# Fitting a nanobody to phosphoglycerate mutase

A tryptophan stands out on a helix of phosphoglycerate mutase from Actinomycetes, with another tryptophan one turn away and charged side chains nearby. What should a nanobody offer such a surface?

The target sequence is: MAFTRLHLVRHGEQDPASDHAPEGGLSPRGREQAERLGRRLSNTPFAAIHHSPLARAAQTADLVAAHLGPVPRHACDHVTDRTPVPSPARRGDYPERWLSWLDDVPRDERDEDAKALRTAVEHFGATDDQDRNELLITHNFVIGWFVRHVLDAPEWRWIGLNLDNCALTVVEWDSSRPPRLITFNESVS

The starting nanobody is: QVQLVESGGGLVQAGGSLRLACIASGRTHGIGAMAWFRQAPGKEREFVAAILWIDNSTYYGESVKGRFTISRDNAKNTVYLQMNRLKPEDTAVYFCAASDYVGYYSTDPEEYLFWGQGTQVTVSS

Folding the sequences together gives this model.
Amino acid sequence: MAFTRLHLVRHGEQDPASDHAPEGGLSPRGREQAERLGRRLSNTPFAAIHHSPLARAAQTADLVAAHLGPVPRHACDHVTDRTPVPSPARRGDYPERWLSWLDDVPRDERDEDAKALRTAVEHFGATDDQDRNELLITHNFVIGWFVRHVLDAPEWRWIGLNLDNCALTVVEWDSSRPPRLITFNESVS
Amino acid sequence: QVQLVESGGGLVQAGGSLRLACIASGRTHGIGAMAWFRQAPGKEREFVAAILWIDNSTYYGESVKGRFTISRDNAKNTVYLQMNRLKPEDTAVYFCAASDYVGYYSTDPEEYLFWGQGTQVTVSS
């Protein structure tokens, strides 16, 4: 039997002067958060680091990687900034009072019926014949979707699973048992 | 990325009313909650009220409940604090603040990422 452990990290705090643009980088506090996280993770043998292509995630990955041994790094579209939104036929999956907010999600973040996020879960949640740790540096709602998935929660339950910058969430697939949540939103001091 | 500007402060007699506004600009779609805090001289910032972006749910500190109302405009970029039946104890600098946590508010100022510069409210006896 073999496990796959995903170490899910929300990128460090973005510089407040940035406009959430893809090129917006980390604040001084965001860099400190990433350094602390790198030290926390220094004894975990990761197979790879996968990071959102957005600058704030890439910079977080750079700072964390400095504390790890030689570990492959990949910019990964699977974990870019996405927000699940219902298709018209699936609006009933969400509480009615929140549909207006979902309608306001920016076009470039919209993931209708979580199609891209479901693909990301299938990609990273595959097990093989070797135990594996992967580090994923990503965004709040992406991590919330992964957690919703491993808990088999209703479609909308990614809402309210807020993650702190550089906090650690660990989920696991095992070839012999249901997936599980090991750690949620661990602050690194 | 988000700038917050308060207005509407001033001097008012006890029992009076004021309406504060907080105008958000920049990339406001990332706001999860907006809140008002206040700070009297020599005191810590005190939670006053919050509104959640997701459904406009509102929350109040005990000292202002029933007297203050937080609300949001149709454009969803301005938050108001209607302050009625003001008391000298309400004298403080009032700050608006924003966080990016969806479906959640906090009474802890350290959980808010963006802050306005503050507006003075003075209630005379």

Every structure here, and every verdict on whether binding rises, falls or holds, is computed rather than measured. Numbering runs sequentially along each chain, following no antibody scheme.

Our tryptophan is the target's W101, and its neighbour is W98. The binder faces the site mainly through its variable loops, CDR1, CDR2 and CDR3. We compare each mutant with the template, the best design so far.

## L113→V

Is L113→V likely to make the binder stickier? No, likely less sticky. In CDR3, L113 only grazes the target's E13, yet with the shorter, branched valine the binder cannot be placed reliably. So faint a contact does not explain the loss. We keep leucine.

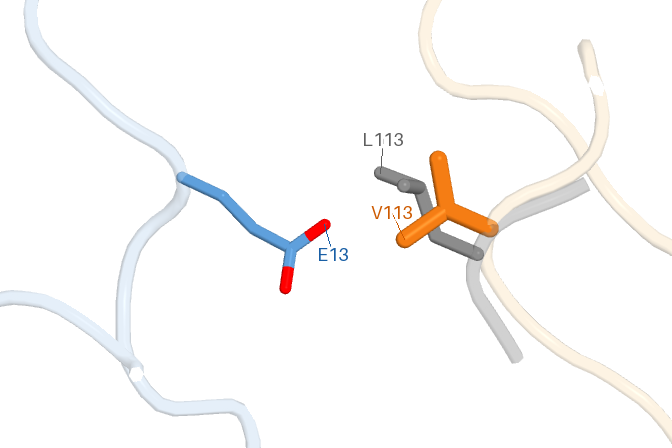
L113→V near target E13, with the old side chain gray, the new one orange and target residues blue. Each close-up shows one of several predicted models, with close polar atoms joined by dashes; the text counts only contacts that most of the models share.

## I54→T

Would I54→T hurt the binder's grip? Yes, it is predicted to weaken binding greatly. I54, in CDR2, rests against the target's W98, W101 and I159, while the mutant has no dependable pose. Threonine is smaller and carries a hydroxyl, probably a poor match for this greasy patch.

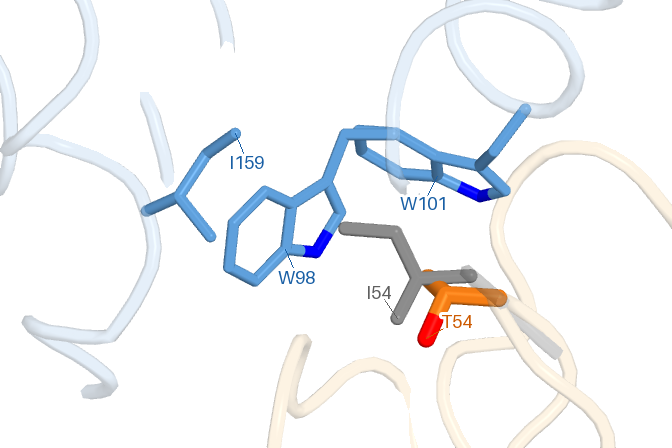
I54→T beside target W98, W101 and I159.

## Y104→P

Is complex formation favoured or disfavoured by Y104→P? Strongly disfavoured, by prediction. Y104 of CDR3 merely brushes the target's N162, but proline leaves the binding mode uncertain. Because proline restricts the backbone, a distorted loop is a likelier cause than that lost contact.

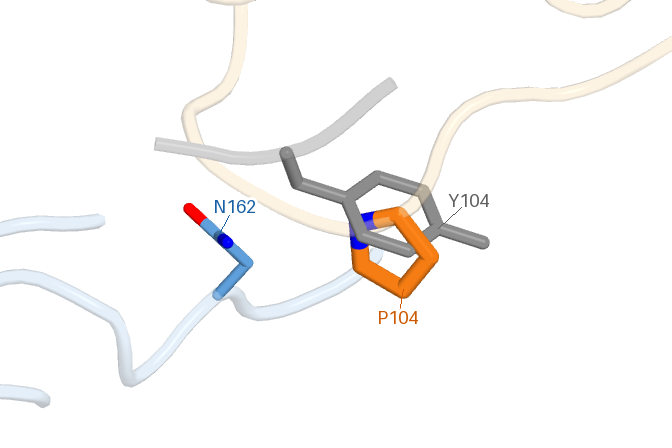
Y104→P near target N162.

## V102→T

Relative to the template, is V102→T a tighter or a looser binder? Much looser, as modelled. V102 in CDR3 lies against the target's W101 and F141, and its backbone hydrogen-bonds to N162. Threonine has almost the same shape but yields no convincing complex, which suggests that polarity is unwelcome here.

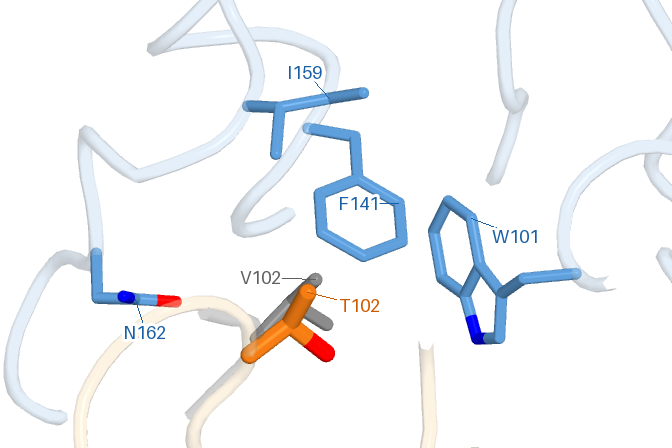
V102→T laid onto the template's pose, with target W101, F141, I159 and N162.

## I54→M and V102→M

What do I54→M and V102→M together do to the strength of the complex? They are expected to weaken it severely. Both original residues touch the target's W101, and with methionines no clear pose emerges. Long, flexible chains may fit worse than compact, branched ones, though we cannot blame either replacement alone.

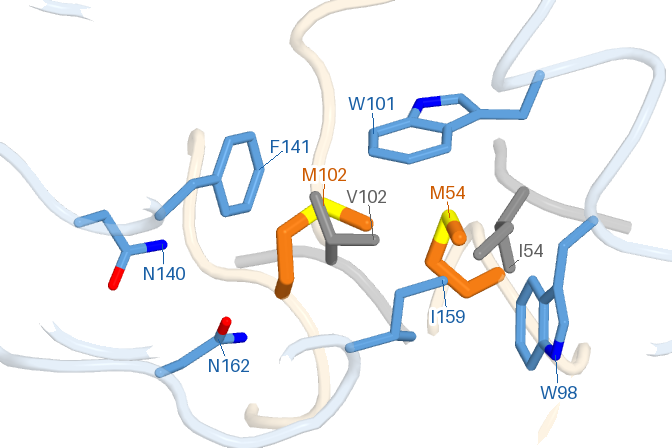
I54→M and V102→M among target W98, W101, F141 and I159.

## Y101→E

Is Y101→E enhancing, neutral or detrimental for predicted affinity? Highly detrimental. The binder's Y101, in CDR3, leans on the target's N162 and hydrogen-bonds to D164. Glutamate, which gives no trustworthy placement, removes the ring and would probably be repelled by that aspartate.

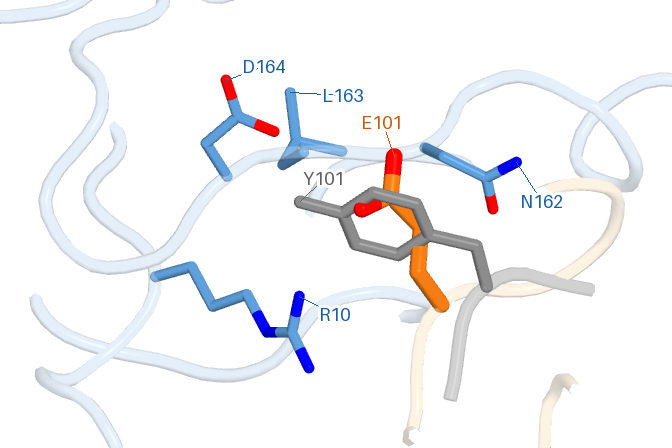
Y101→E with target R10, N162, L163 and D164.

## I54→V

Is I54→V likely to make the binder stickier? No, likely far less sticky. Valine keeps this CDR2 position hydrophobic and branched, yet the pose becomes uncertain. Isoleucine's extra carbon may be needed to fill the space among the target's W98, W101 and I159.

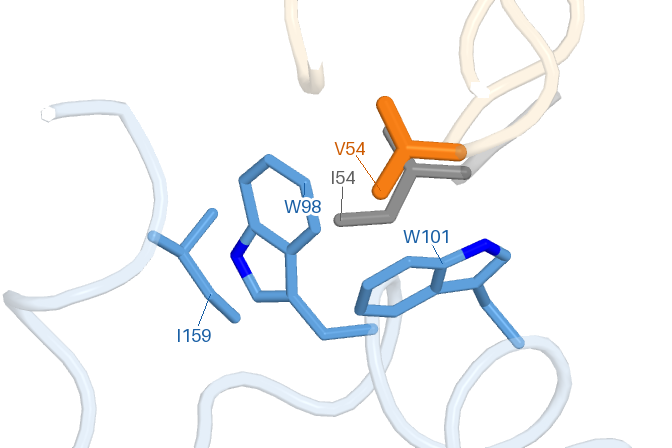
I54→V beside target W98, W101 and I159.

## H29→Y

Would H29→Y hurt the binder's grip? Yes, computed binding weakens sharply. H29 in CDR1 sits against the target's P106, whereas the tyrosine mutant cannot be positioned with confidence. Perhaps the larger ring does not fit there.

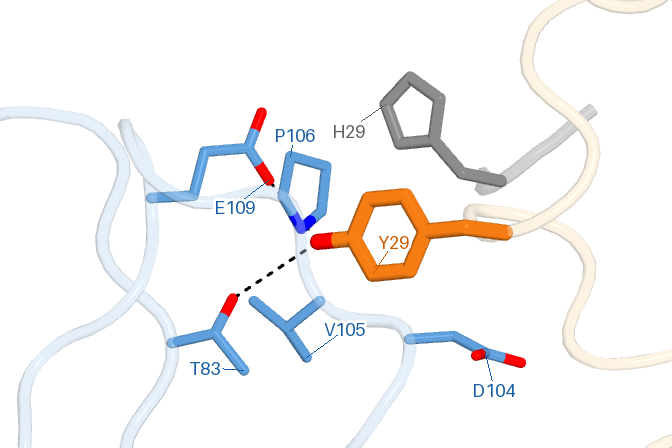
H29→Y with target T83, D104, V105, P106 and E109.

## D100→E and L113→Y

Is complex formation favoured or disfavoured by D100→E with L113→Y? Heavily disfavoured, in the prediction. Within CDR3, D100 forms a salt bridge to the target's R10, and L113 skims E13. The mutant keeps the charge but lacks a reliable pose. Either glutamate's length or tyrosine's bulk could be responsible. Our template is still the starting nanobody.

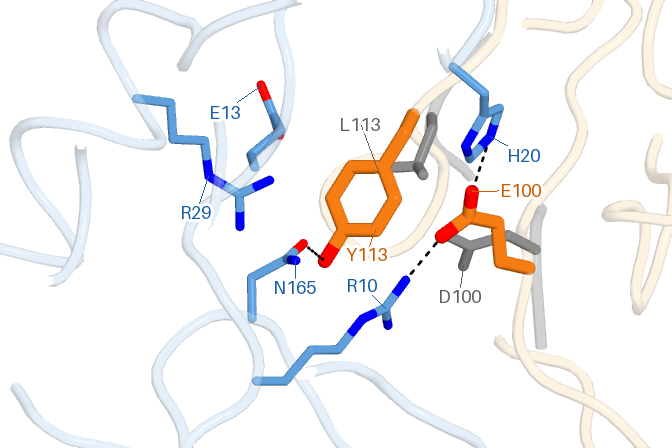
D100→E and L113→Y with target R10, E13, H20, R29 and N165.

## T28→I and M34→I

Does the mutant with T28→I and M34→I bind more tightly or more loosely than the template? More tightly, by prediction. Neither CDR1 position keeps up a contact with the target, before or after, so contacts do not explain the gain. The isoleucines might steady the loop, but their effects cannot be separated. Both enter the template.

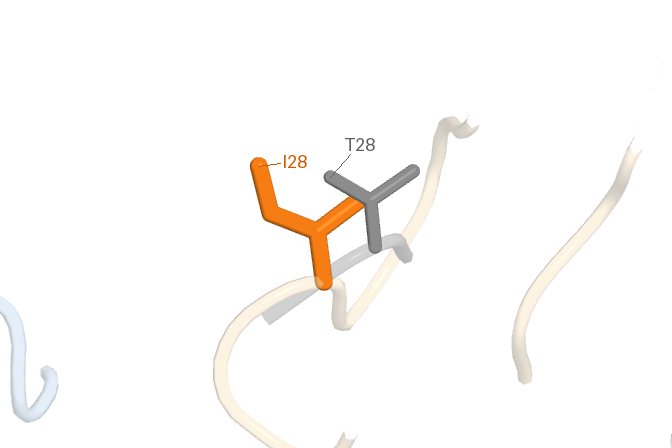
T28→I, with no target residue close enough to be drawn.

## Y101→D

What does Y101→D do to the strength of the complex? It weakens it greatly, as modelled. In this template, the binder's Y101 lies against the target's N162 and D164 and hydrogen-bonds to the latter. Aspartate leaves the pose unresolved, as glutamate does, again suggesting that an acid should not face D164.

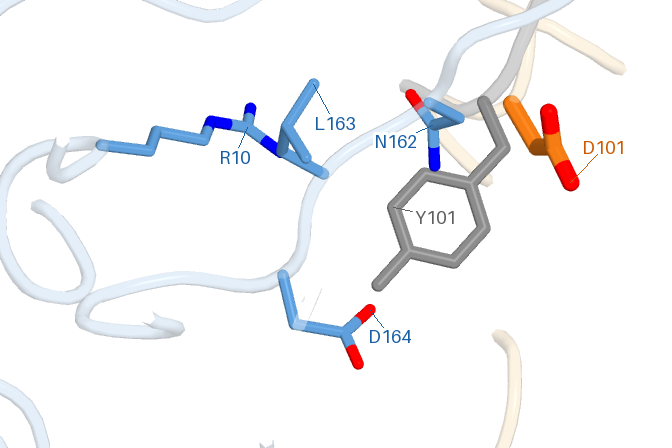
Y101→D with target R10, N162, L163 and D164.

## Y101→H

How should we class the effect of Y101→H on predicted affinity: enhancing, neutral or detrimental? Enhancing. Histidine retains the packing against the target's N162 and the hydrogen bond to D164. Packing against D164 goes, as does that of the binder's L113 against the target's E13. With no contact gained, we can only suppose that the smaller ring bonds more comfortably. H101 joins the template.

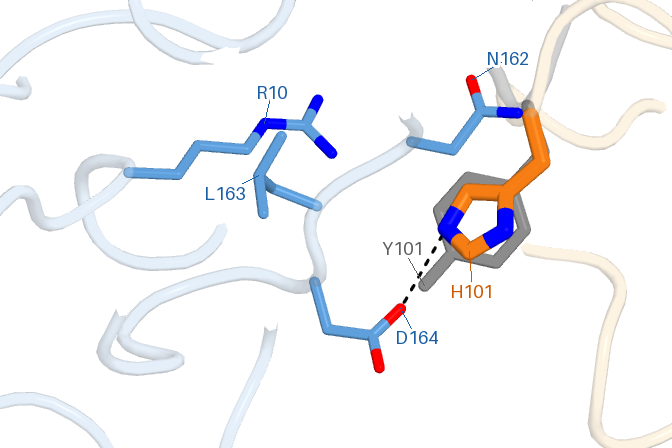
Y101→H with target R10, N162, L163 and D164.

## G30→R

Is G30→R likely to make the binder stickier? Yes, likely stickier. Glycine here in CDR1 has no lasting contact, while arginine forms salt bridges with the target's D81 and E109, hydrogen-bonds to T83 and lies along F141. A long chain with a positive tip seems well suited to acids beside an aromatic ring.

Its neighbours adjust too. The binder's H29 trades packing on the target's W101 and V105 for packing and a hydrogen bond with E109, and the binder's R27 comes near the target's R56, a possible repulsion. We carry R30 forward.

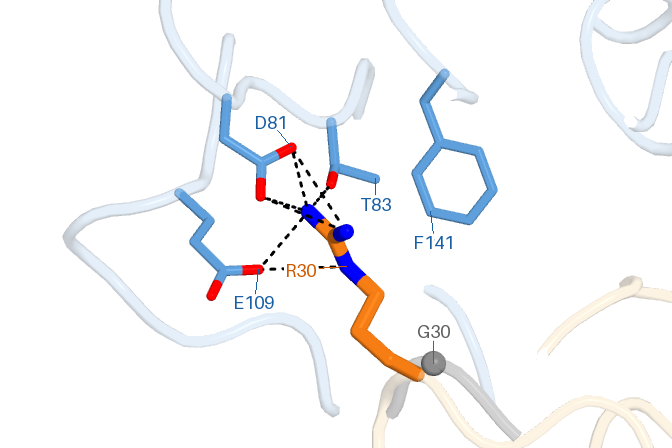
G30→R with target D81, T83, E109 and F141.

## I54→F

Would I54→F hurt the binder's grip? Yes, it is expected to weaken binding. Phenylalanine still meets the target's W98 and W101, and reaches R97, but loses I159. The binder's V102 gains contact with W98, while its D55 loses a hydrogen bond there. The ring apparently fits this patch less well, so isoleucine stays.

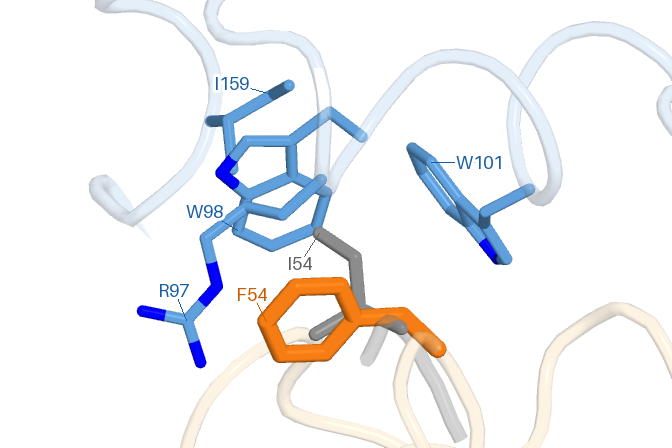
I54→F beside target R97, W98, W101 and I159.

## D55→L

Is complex formation favoured or disfavoured by D55→L? Strongly disfavoured, as computed. D55 of CDR2 makes a salt bridge with the target's R97, and both touches and hydrogen-bonds to W98. Leucine can supply neither polar interaction, which plausibly explains why no credible pose appears.

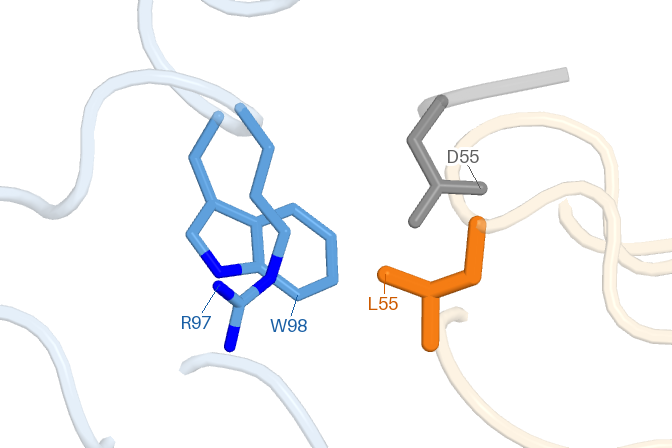
D55→L beside target R97 and W98.

## D100→Y

Relative to the template, is D100→Y a tighter or a looser binder? It is predicted to be far looser. The salt bridge from CDR3 to the target's R10 gives way to glancing contacts with R10 and N162, and the binder's R30 loses its hydrogen bond to the target's T83. The missing charge is probably the main cost.

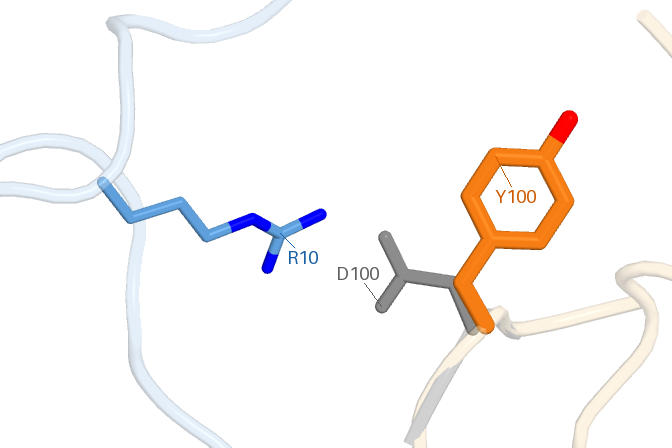
D100→Y near target R10.

## I54→V on the current template

What does I54→V do to the strength of the complex now that CDR1 and CDR3 have changed? It again weakens it greatly, by prediction. This time we have a pose to inspect: valine touches the target's W98 and W101 but no longer I159, and the binder's R30 loses its bond to the target's T83. Valine appears too short to span the patch.

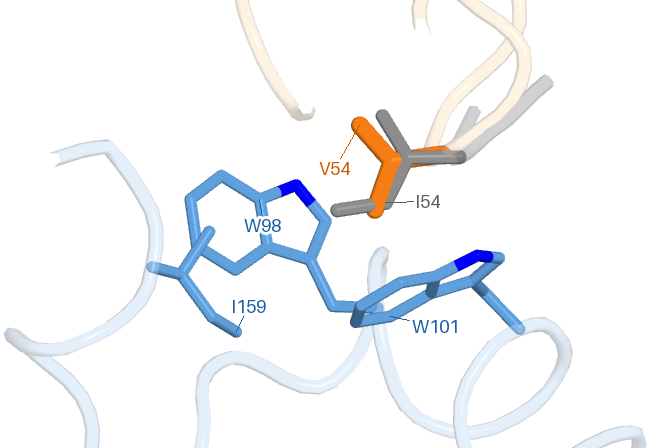
I54→V with target W98, W101 and I159.

## What does this target want?

The best design carries T28→I, G30→R, M34→I and Y101→H. It is predicted to bind far better than the starting nanobody, through a confidently modelled interface.

Its sequence is: QVQLVESGGGLVQAGGSLRLACIASGRIHRIGAIAWFRQAPGKEREFVAAILWIDNSTYYGESVKGRFTISRDNAKNTVYLQMNRLKPEDTAVYFCAASDHVGYYSTDPEEYLFWGQGTQVTVSS

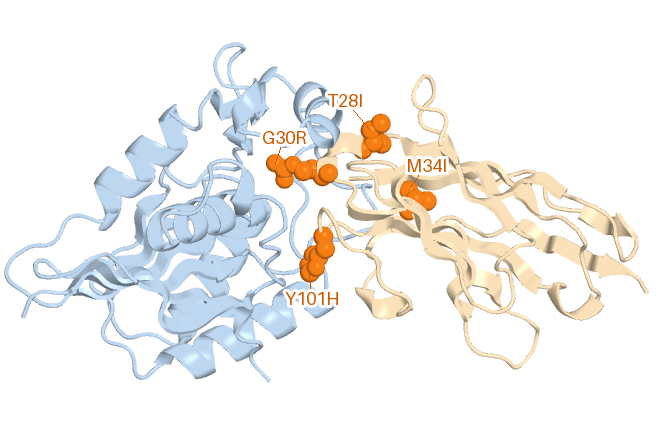
The whole final complex, with the target pale blue, the binder pale orange and side chains that differ from the start as orange spheres.

The predictions favour closely fitted hydrophobic side chains around the target's W101: isoleucine at binder position 54, also reaching W98 and I159, and valine at 102, also meeting F141. Around them, they favour complementary charges, with the binder's D55 facing the target's R97, D100 facing R10, and R30 facing D81 and E109, acids that the binder's R27 also engages in the final model.

Histidine is preferred at binder position 29, by the target's P106 and E109, and at 101, by N162 and D164. The isoleucines at 28 and 34 are favoured as a pair, without steady target contact.

The predictions argue against polar side chains at binder positions 54 and 102, a smaller or bulkier residue at 54, an acid at 101, and removal of the acid at 55 or 100. They also disfavour tyrosine at 29, proline at 104 and valine at 113, even though those last positions hardly touch the target.